The target is a VOC domain-containing protein from Actinomycetes.

Target sequence: MERVAFTSSSIAHVRLTVTDIERSRQFYESVFGWPVLIEVPENADEPTRNQLSFLFGGVIYDLGGTLLGLRPVAADRFDEDRVGLDHIAFRLASKDELDSAAAHLDELGVAHEPVKDIGPSYILEFRDPDNIALELTAPK

Starting nanobody, numbered sequentially along the chain: QLQLVESGGGLVQAGGSLRLSCTASGSTVLMGWFRQGPGKEREFVAVIIVKGDLTYYVDSVKGRFTISRDNAKNTLYLQMNSLKSEDTAVYYCAAMSESDKKVFYWGKGTRVTVSS

Predicted structure:
Amino acid sequence: MERVAFTSSSIAHVRLTVTDIERSRQFYESVFGWPVLIEVPENADEPTRNQLSFLFGGVIYDLGGTLLGLRPVAADRFDEDRVGLDHIAFRLASKDELDSAAAHLDELGVAHEPVKDIGPSYILEFRDPDNIALELTAPK
Amino acid sequence: QLQLVESGGGLVQAGGSLRLSCTASGSTVLMGWFRQGPGKEREFVAVIIVKGDLTYYVDSVKGRFTISRDNAKNTLYLQMNSLKSEDTAVYYCAAMSESDKKVFYWGKGTRVTVSS
């Protein structure tokens, strides 16, 4: 067996391509409540908008150990069967937190699957506004 | 007030390399390099989001330029390889301070000239 030349540990950042930044921000901010790390400031003048053009009108959230960005450059709909991403899962500390998340999604009117027992953990599956497949997972 | 001090500009032949440096006086959430070529608007070249090491490059420099930081020295670098005449510009260090995330701070700029 060959040794690899490096060791990786965790995902440092992920970027999601979305179709409508206002719609996606409302979804992710209301569902997850992550703090915004970088955005185009409200009422930014044109020079400031040009300086932040590398965001493509998007936003970057701080998940505490990982960054998640929204990049509003797409016009299509997510399909987990295309080469790319099947889904992304976010870890919660407990089943109680997962149940609270389900209730929170209900309050927001966000459709979701029932909480499932998959053996070593529980999961809660749902979709963002572009059909990106999302999951919350909690240990037993 | 965040202060940015650049260095490393100069004259270099096409195909050559140059390394720009920028030292910041305080904590930043974002640092980057922007450039303004003759008769052009200032454009972003490369930026790094300090937390999480997320980088962005303008397409024309991908694979040739590398942005990096030295946290101990609070210094930003731009390693520019395979330089082309169209890379000729004044290069500006820019940053957003952690305490004021609504304002970009700018260095005075350092001139890079790529000769054929």

All structures and outcomes described here are computed rather than measured, and real binding may differ.

## Step 1: Position 30

The first replacement puts methionine in place of Leu30 in the binder, which starts without a reliable placement on the target. With this change, the binder ends up binding better in the prediction. Met30 rests against target Ile38 and Phe56, and its flexible, unbranched side chain may fit this hydrophobic surface more easily than leucine. The variant becomes the reference, the best design so far, on which further replacements are made.

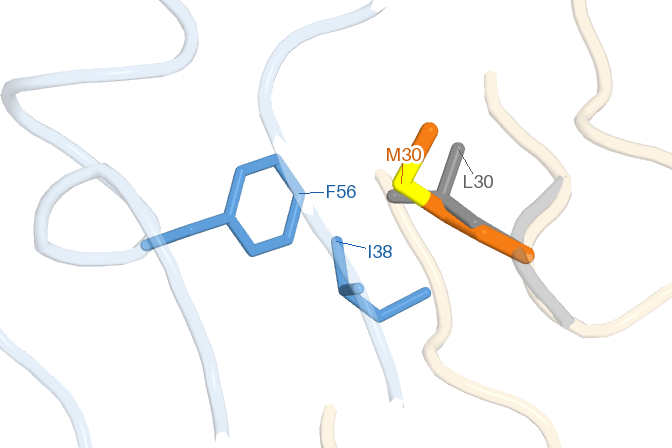
Methionine in place of binder Leu30, with the old side chain in gray, the new one in orange and target Ile38 and Phe56 in blue. Each close-up shows one of several predicted models, with close polar atoms joined by dashes; some don't hold up in repeat predictions, and the text doesn't count them.

## Step 2: Position 49

The binder takes glutamate in place of Ile49, which lies against target Ile38. With glutamate present, predicted binding is far worse. The binder no longer has a well-defined position, probably because a carboxylate is costly to bury against a nonpolar strand residue.

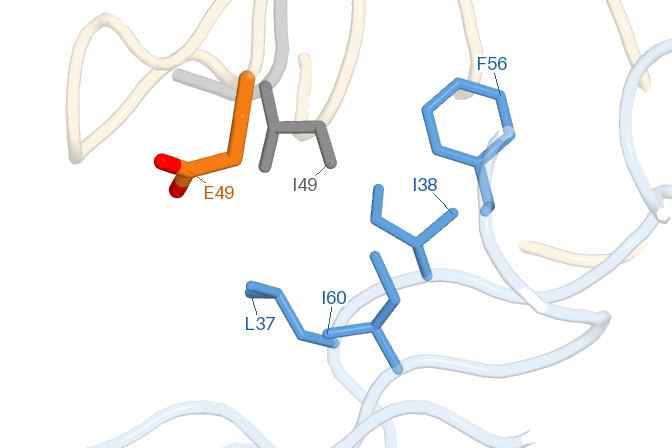
Glutamate in place of binder Ile49, near target Leu37, Ile38, Phe56 and Ile60.

## Step 3: Positions 49 and 102

This step combines phenylalanine in place of Ile49 with asparagine in place of Lys102. Ile49 contacts target Ile38, while Lys102 lies against target Glu39 and Glu42, forming a salt bridge and a backbone-to-backbone hydrogen bond with the latter. The pair is expected to lower affinity. No reliable arrangement emerges, and either the bulky ring or the lost positive charge could be responsible.

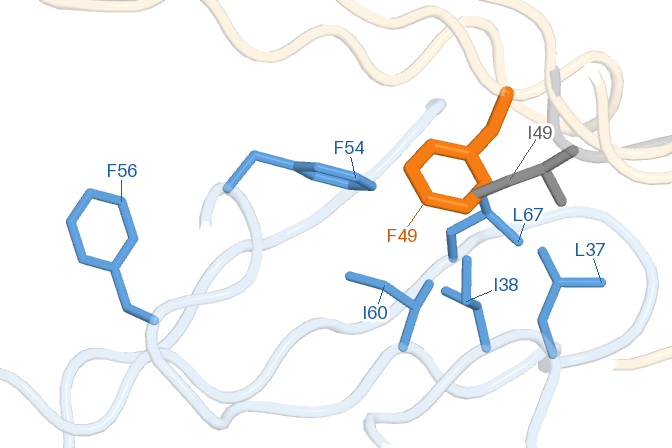
Phenylalanine in place of binder Ile49, near target Leu37, Ile38, Phe54 and Phe56.

## Step 4: Positions 47 and 102

Asparagine in place of Lys102, the partner of target Glu42, now accompanies isoleucine in place of Val47, which touches target Phe56. The binder ends up with worse predicted binding, and its placement is uncertain. The lost lysine is shared with the previous step and may be a common cause, although isoleucine could also contribute.

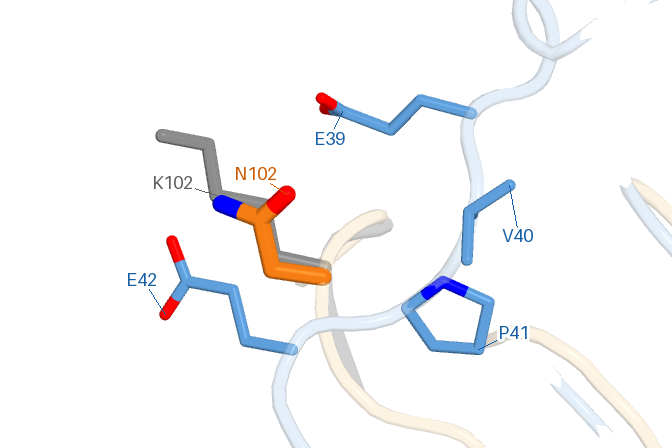
Asparagine in place of binder Lys102, beside target Glu39 to Glu42.

## Step 5: Positions 102 and 103

The binder receives glycine in place of Lys102, which faces the two target glutamates, and threonine in place of Val103, which grazes target Asn43. With both present, it is predicted to bind worse. No dependable complex is modelled. Glycine cannot form the salt bridge and may also loosen the loop.

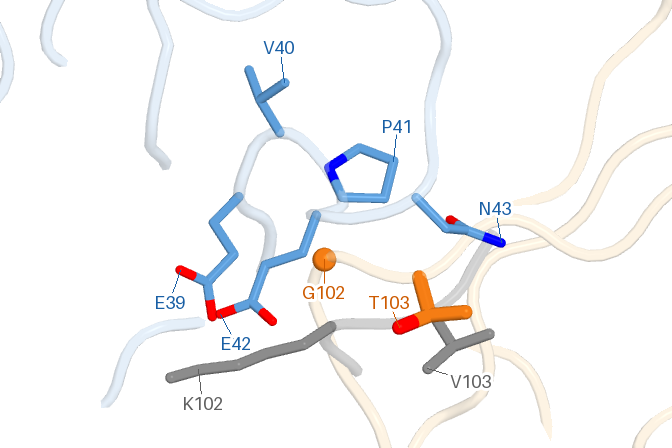
Glycine and threonine in place of binder Lys102 and Val103, beside target Glu39 to Asn43.

## Step 6: Position 103

Threonine in place of Val103 is now made alone, altering the residue that brushes target Asn43. It is expected to leave affinity about the same, and the reference is unchanged. Thr103 makes no persistent contact, and its tolerance here points to the Lys102 replacement as the cause of the previous decline.

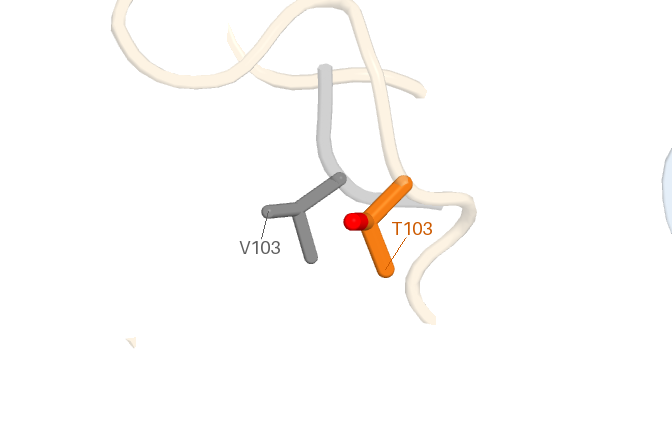
Threonine in place of binder Val103, with no target residue near enough to be drawn.

## Step 7: Position 56

Next comes tryptophan in place of binder Tyr56, whose ring meets target Phe56. The binder ends up binding about as well as before in the model, and the replacement is not retained. Trp56 lies against target Phe54 instead, apparently trading one aromatic contact for a comparable one.

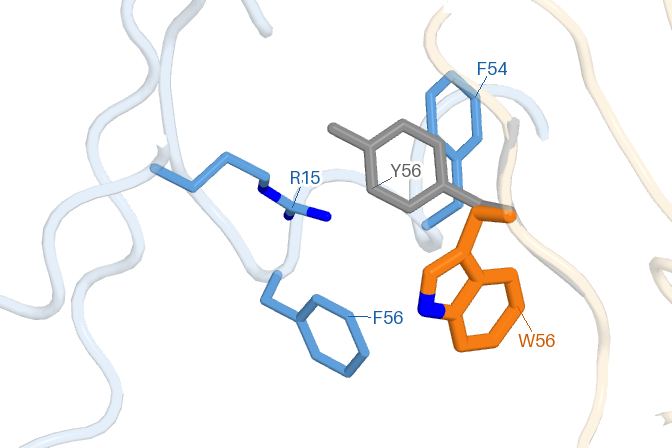
Tryptophan in place of binder Tyr56, near target Arg15, Phe54 and Phe56.

## Step 8: Positions 56, 94 and 104

The binder takes aspartate in place of Tyr56, asparagine in place of Ala94 and leucine in place of Phe104. Tyr56 touches target Phe56, and Ala94 has no stable partner. Phe104 contacts target Pro41 and Leu52, with a backbone hydrogen bond to target Asn43. With all three replacements, predicted binding is better, and this variant becomes the reference.

The binder shifts on the target's helical residues. Asp56 meets target Phe54, Asn94 hydrogen-bonds to target Gln51, and Leu104 sits against target Thr48 and Gln51. Binder Met30 also gains target Gln51 and Leu52, and binder Phe34 reaches target Asn50. The new hydrogen bond and reorganized packing may explain the gain, but no single replacement can be credited.

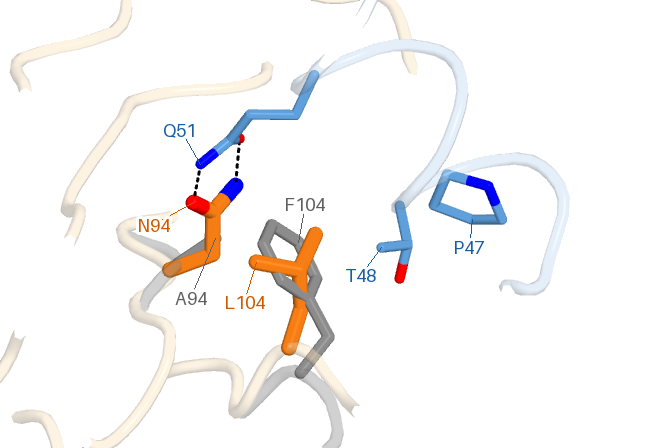
Leucine and asparagine in place of binder Phe104 and Ala94, near target Pro47, Thr48 and Gln51.

## Step 9: Positions 56 and 104

Tyrosine returns in place of Asp56, next to target Phe54, with threonine in place of Leu104, which contacts target Thr48 and Gln51. These replacements are expected to lower affinity. Tyr56 still meets target Phe54, but Thr104 only skims leucine's partners, and binder Trp106 loses target Pro47. The shorter, more polar threonine is the likelier cause, though it is not tested alone.

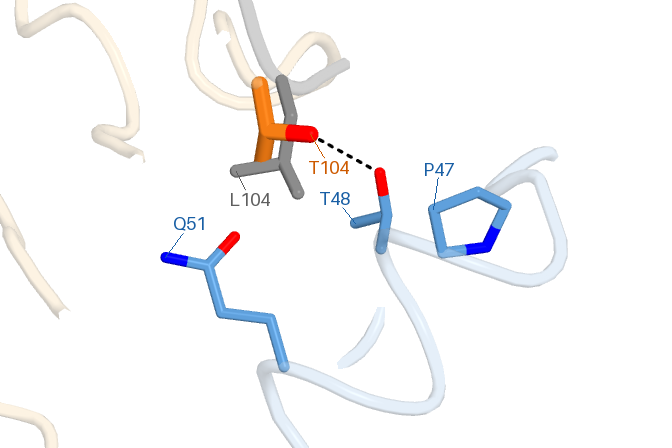
Threonine in place of binder Leu104, near target Pro47, Thr48 and Gln51.

## Step 10: Positions 52 and 103

This step pairs tyrosine in place of Gly52, which has a backbone hydrogen bond to target His13, with threonine in place of Val103, which now has no lasting contact. The binder ends up with far better predicted binding, and both replacements enter the reference.

Tyr52 lies against target Leu37, Asp62 and Leu67 and hydrogen-bonds to Asp62. Binder Phe34 and Leu104 gain target Pro47, and binder Leu54 moves from target His13 to Leu67. Binder Val29 and Phe34 give up target Ile38 and Asn50, respectively. Since Thr103 has no steady partner and is neutral in step 6, tyrosine probably supplies the gain, covering two strand leucines while offering a hydrogen bond to the neighbouring aspartate.

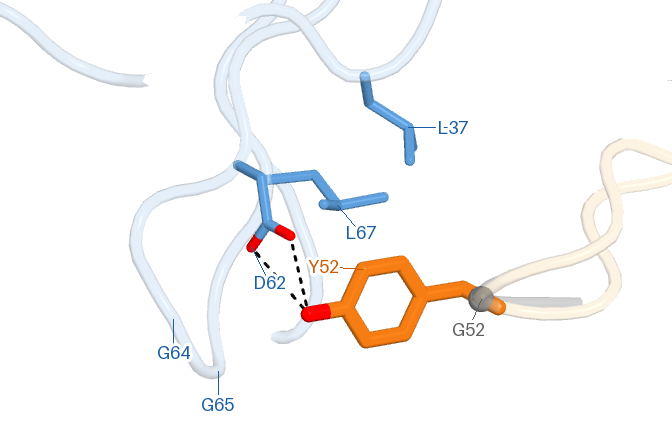
Tyrosine in place of binder Gly52, near target Leu37, Asp62 and Leu67.

## Step 11: Position 104

Phenylalanine is restored in place of Leu104, which now rests on target Pro47. With this replacement alone, the binder is predicted to bind far worse and has no dependable placement. The ring is accommodated in the earlier orientation, but it seems too large or rigid for the present fit against the helix.

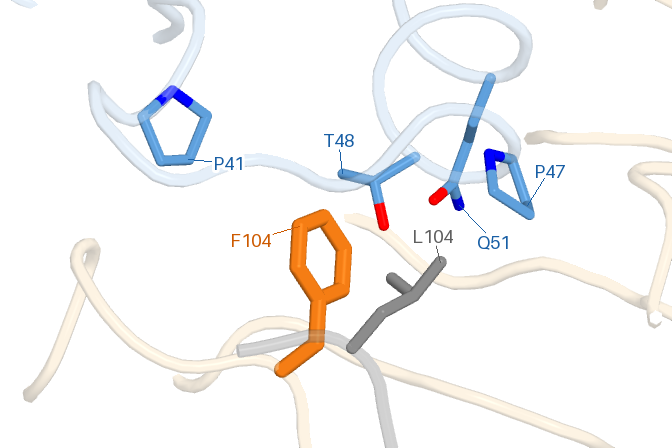
Phenylalanine in place of binder Leu104, near target Pro41, Pro47, Thr48 and Gln51.

## Step 12: Positions 52, 54 and 101

The binder receives arginine in place of Tyr52, tyrosine in place of Leu54 and phenylalanine in place of Lys101. Tyr52 engages target Leu37, Asp62 and Leu67, Leu54 shares target Leu67, and Lys101 grazes target Pro41. The combination is expected to lower affinity sharply. The complex is too uncertain for its contacts to explain why, although arginine may cover the leucines poorly even with an aspartate nearby.

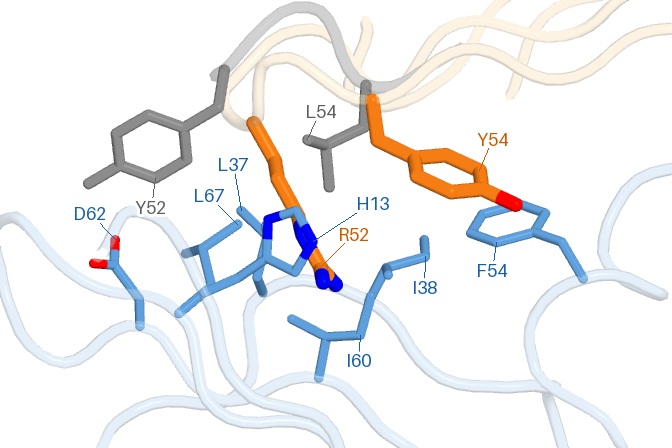
Arginine and tyrosine in place of binder Tyr52 and Leu54, near target Leu37, Asp62 and Leu67.

## Step 13: Positions 30 and 56

Serine in place of Met30, which contacts target Gln51 and Leu52, accompanies valine in place of Asp56, which contacts target Phe54. The binder ends up binding far worse in the model, without a settled position. Serine is probably too short and polar to reproduce methionine's packing, but an effect of valine cannot be excluded.

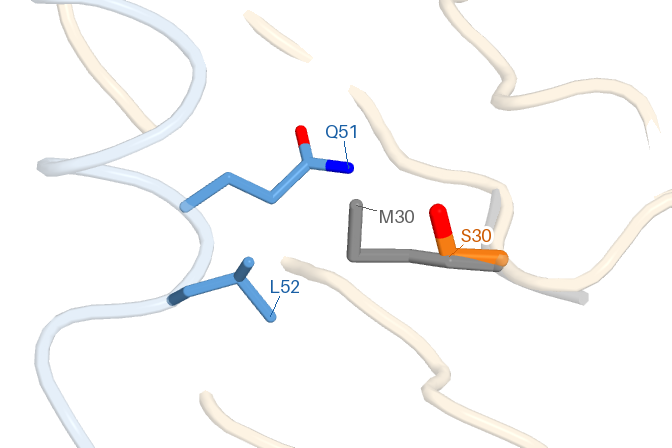
Serine in place of binder Met30, near target Gln51 and Leu52.

## Step 14: Position 104

The binder takes tryptophan in place of Leu104, the neighbour of target Pro47. With tryptophan there, predicted binding is far worse, and no reliable placement remains. Together with step 11, this suggests that the site has little room for an aromatic ring.

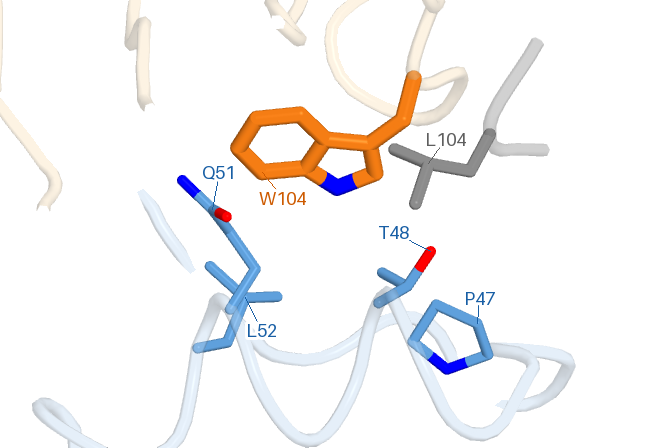
Tryptophan in place of binder Leu104, near target Pro47, Thr48, Gln51 and Leu52.

## Step 15: Positions 52, 94 and 104

This step introduces asparagine in place of Tyr52, alanine in place of Asn94 and phenylalanine in place of Leu104. The outgoing residues engage the target's Asp62 patch, Gln51 and Pro47, respectively. The replacements are expected to lower affinity greatly.

The binder adopts a different orientation. Asn52 keeps only target Leu67, and Ala94 has no stable contact. Phe104 meets target Pro41, Thr48 and Leu52 and recovers its backbone hydrogen bond to target Asn43, which apparently does not offset the lost bonds to target Asp62 and Gln51.

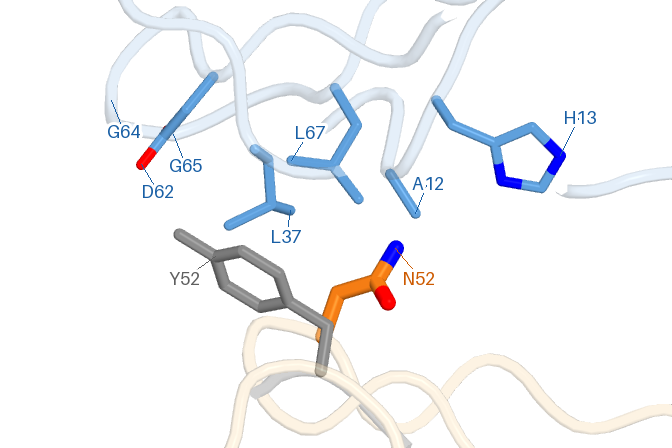
Asparagine in place of binder Tyr52, near target Leu37, Asp62 and Leu67.

## Step 16: Positions 30, 31 and 104

The binder carries valine in place of Met30, leucine in place of Met31 and tyrosine in place of Leu104. Met30 lies against target Gln51 and Leu52, Met31 brushes target Gln51, and Leu104 contacts target Pro47. With these changes, the binder is predicted to bind far worse and cannot be placed reliably. Another ring at position 104 may be sufficient cause, although the shorter valine could add to the loss.

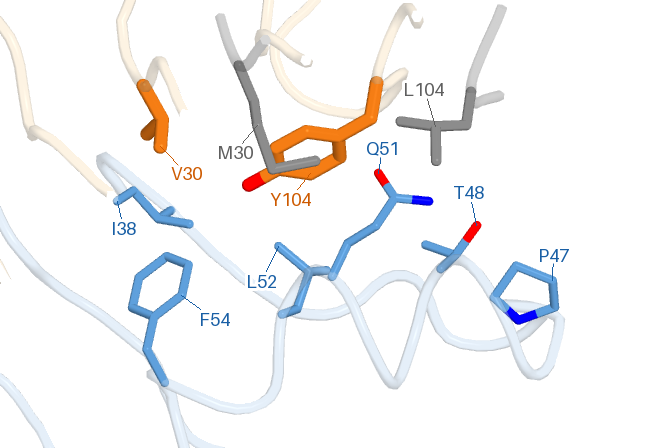
Tyrosine and valine in place of binder Leu104 and Met30, near target Pro47, Gln51 and Leu52.

## Step 17: Positions 52, 54 and 94

Arginine in place of Tyr52 is combined with alanine in place of Leu54 and glutamine in place of Asn94. Tyr52 and Leu54 both cover target Leu67, while Tyr52 and Asn94 hydrogen-bond to target Asp62 and Gln51, respectively. The binder ends up with far worse predicted binding and no clear position. Both the strand and helix contacts may be disturbed, but the individual effects cannot be separated.

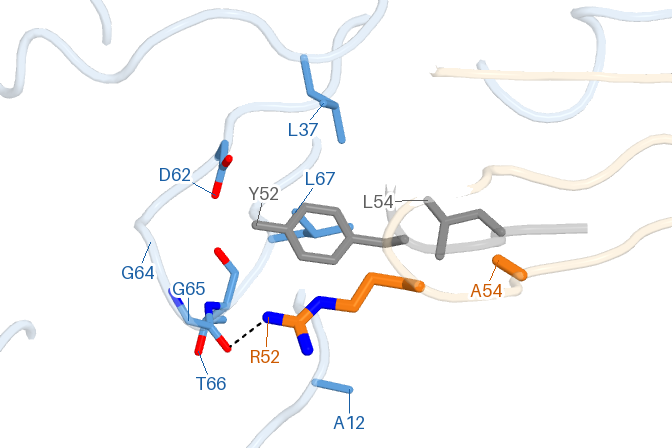
Arginine and alanine in place of binder Tyr52 and Leu54, near target Leu37, Asp62 and Leu67.

## Step 18: Positions 52, 94 and 104

Glycine in place of Tyr52, alanine in place of Asn94 and phenylalanine in place of Leu104 restore the starting residues opposite target Asp62, Gln51 and Pro47. This is expected to lower affinity substantially.

The binder shifts, leaving Gly52 in faint contact with target Ala12, His13 and Leu67, Ala94 without a steady partner, and Phe104 against target Gln51 and Leu52. Binder Met30 exchanges target Gln51 for Ile38 and Phe54, and binder Val29 gains target Leu37. Binder Phe34 and Phe44 lose target Pro47 and Gln51, respectively. The new packing seems unable to replace the tyrosine ring and the lost hydrogen bonds.

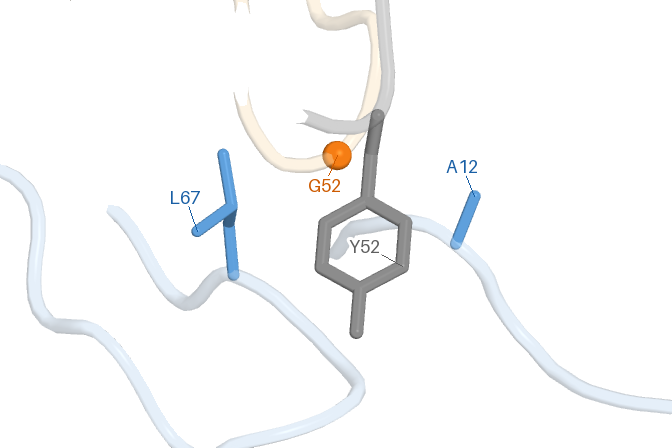
Glycine in place of binder Tyr52, near target Ala12 and Leu67.

## The resulting design

The best design overall is the reference from step 10: QLQLVESGGGLVQAGGSLRLSCTASGSTVMMGWFRQGPGKEREFVAVIIVKYDLTDYVDSVKGRFTISRDNAKNTLYLQMNSLKSEDTAVYYCNAMSESDKKTLYWGKGTRVTVSS

It differs from the start by Met30, Tyr52, Asp56, Asn94, Thr103 and Leu104. It is predicted to bind far better than the starting nanobody, although confidence in its interface is only moderate.

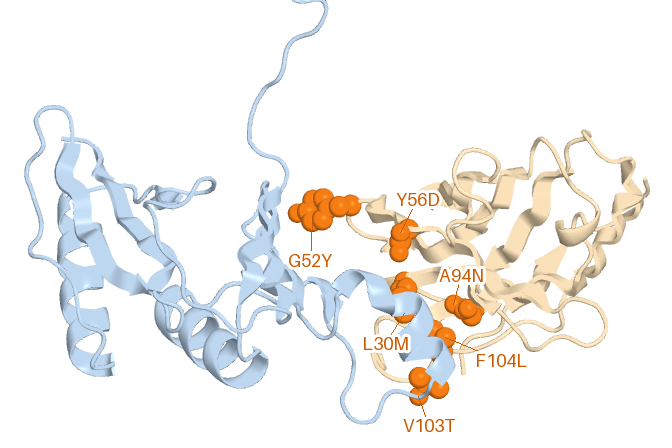
The whole final complex, with the target in pale blue, the binder in pale orange and side chains that differ from the start as orange spheres.

The predictions favor a binder that spans the target's strand and helical surfaces. On the strands, they favor tyrosine at position 52, which combines a ring for target Leu37 and Leu67 with a hydrogen bond to target Asp62. Binder Lys51 adds a salt bridge to that aspartate, binder Leu54 covers target Leu67, and the aliphatic binder Ile49 links target Leu37, Ile38 and Phe54.

On the helical surface, they favor a long, flexible methionine at position 30 against target Gln51 and Leu52, an asparagine at 94 that hydrogen-bonds to target Gln51, and a medium-sized aliphatic leucine at 104 against target Pro47. Binder Phe34, Phe44, Val47 and Trp106 supply the surrounding packing, while positions 56 and 103 appear more tolerant.

The predictions most clearly disfavor aromatic rings at binder position 104 in the final orientation, and glutamate at 49 in the earlier one. Removing Lys102 also appears costly in that earlier orientation. Replacing Tyr52 or Asn94, or shortening Met30, is likewise disfavored, though that evidence comes only from combined replacements.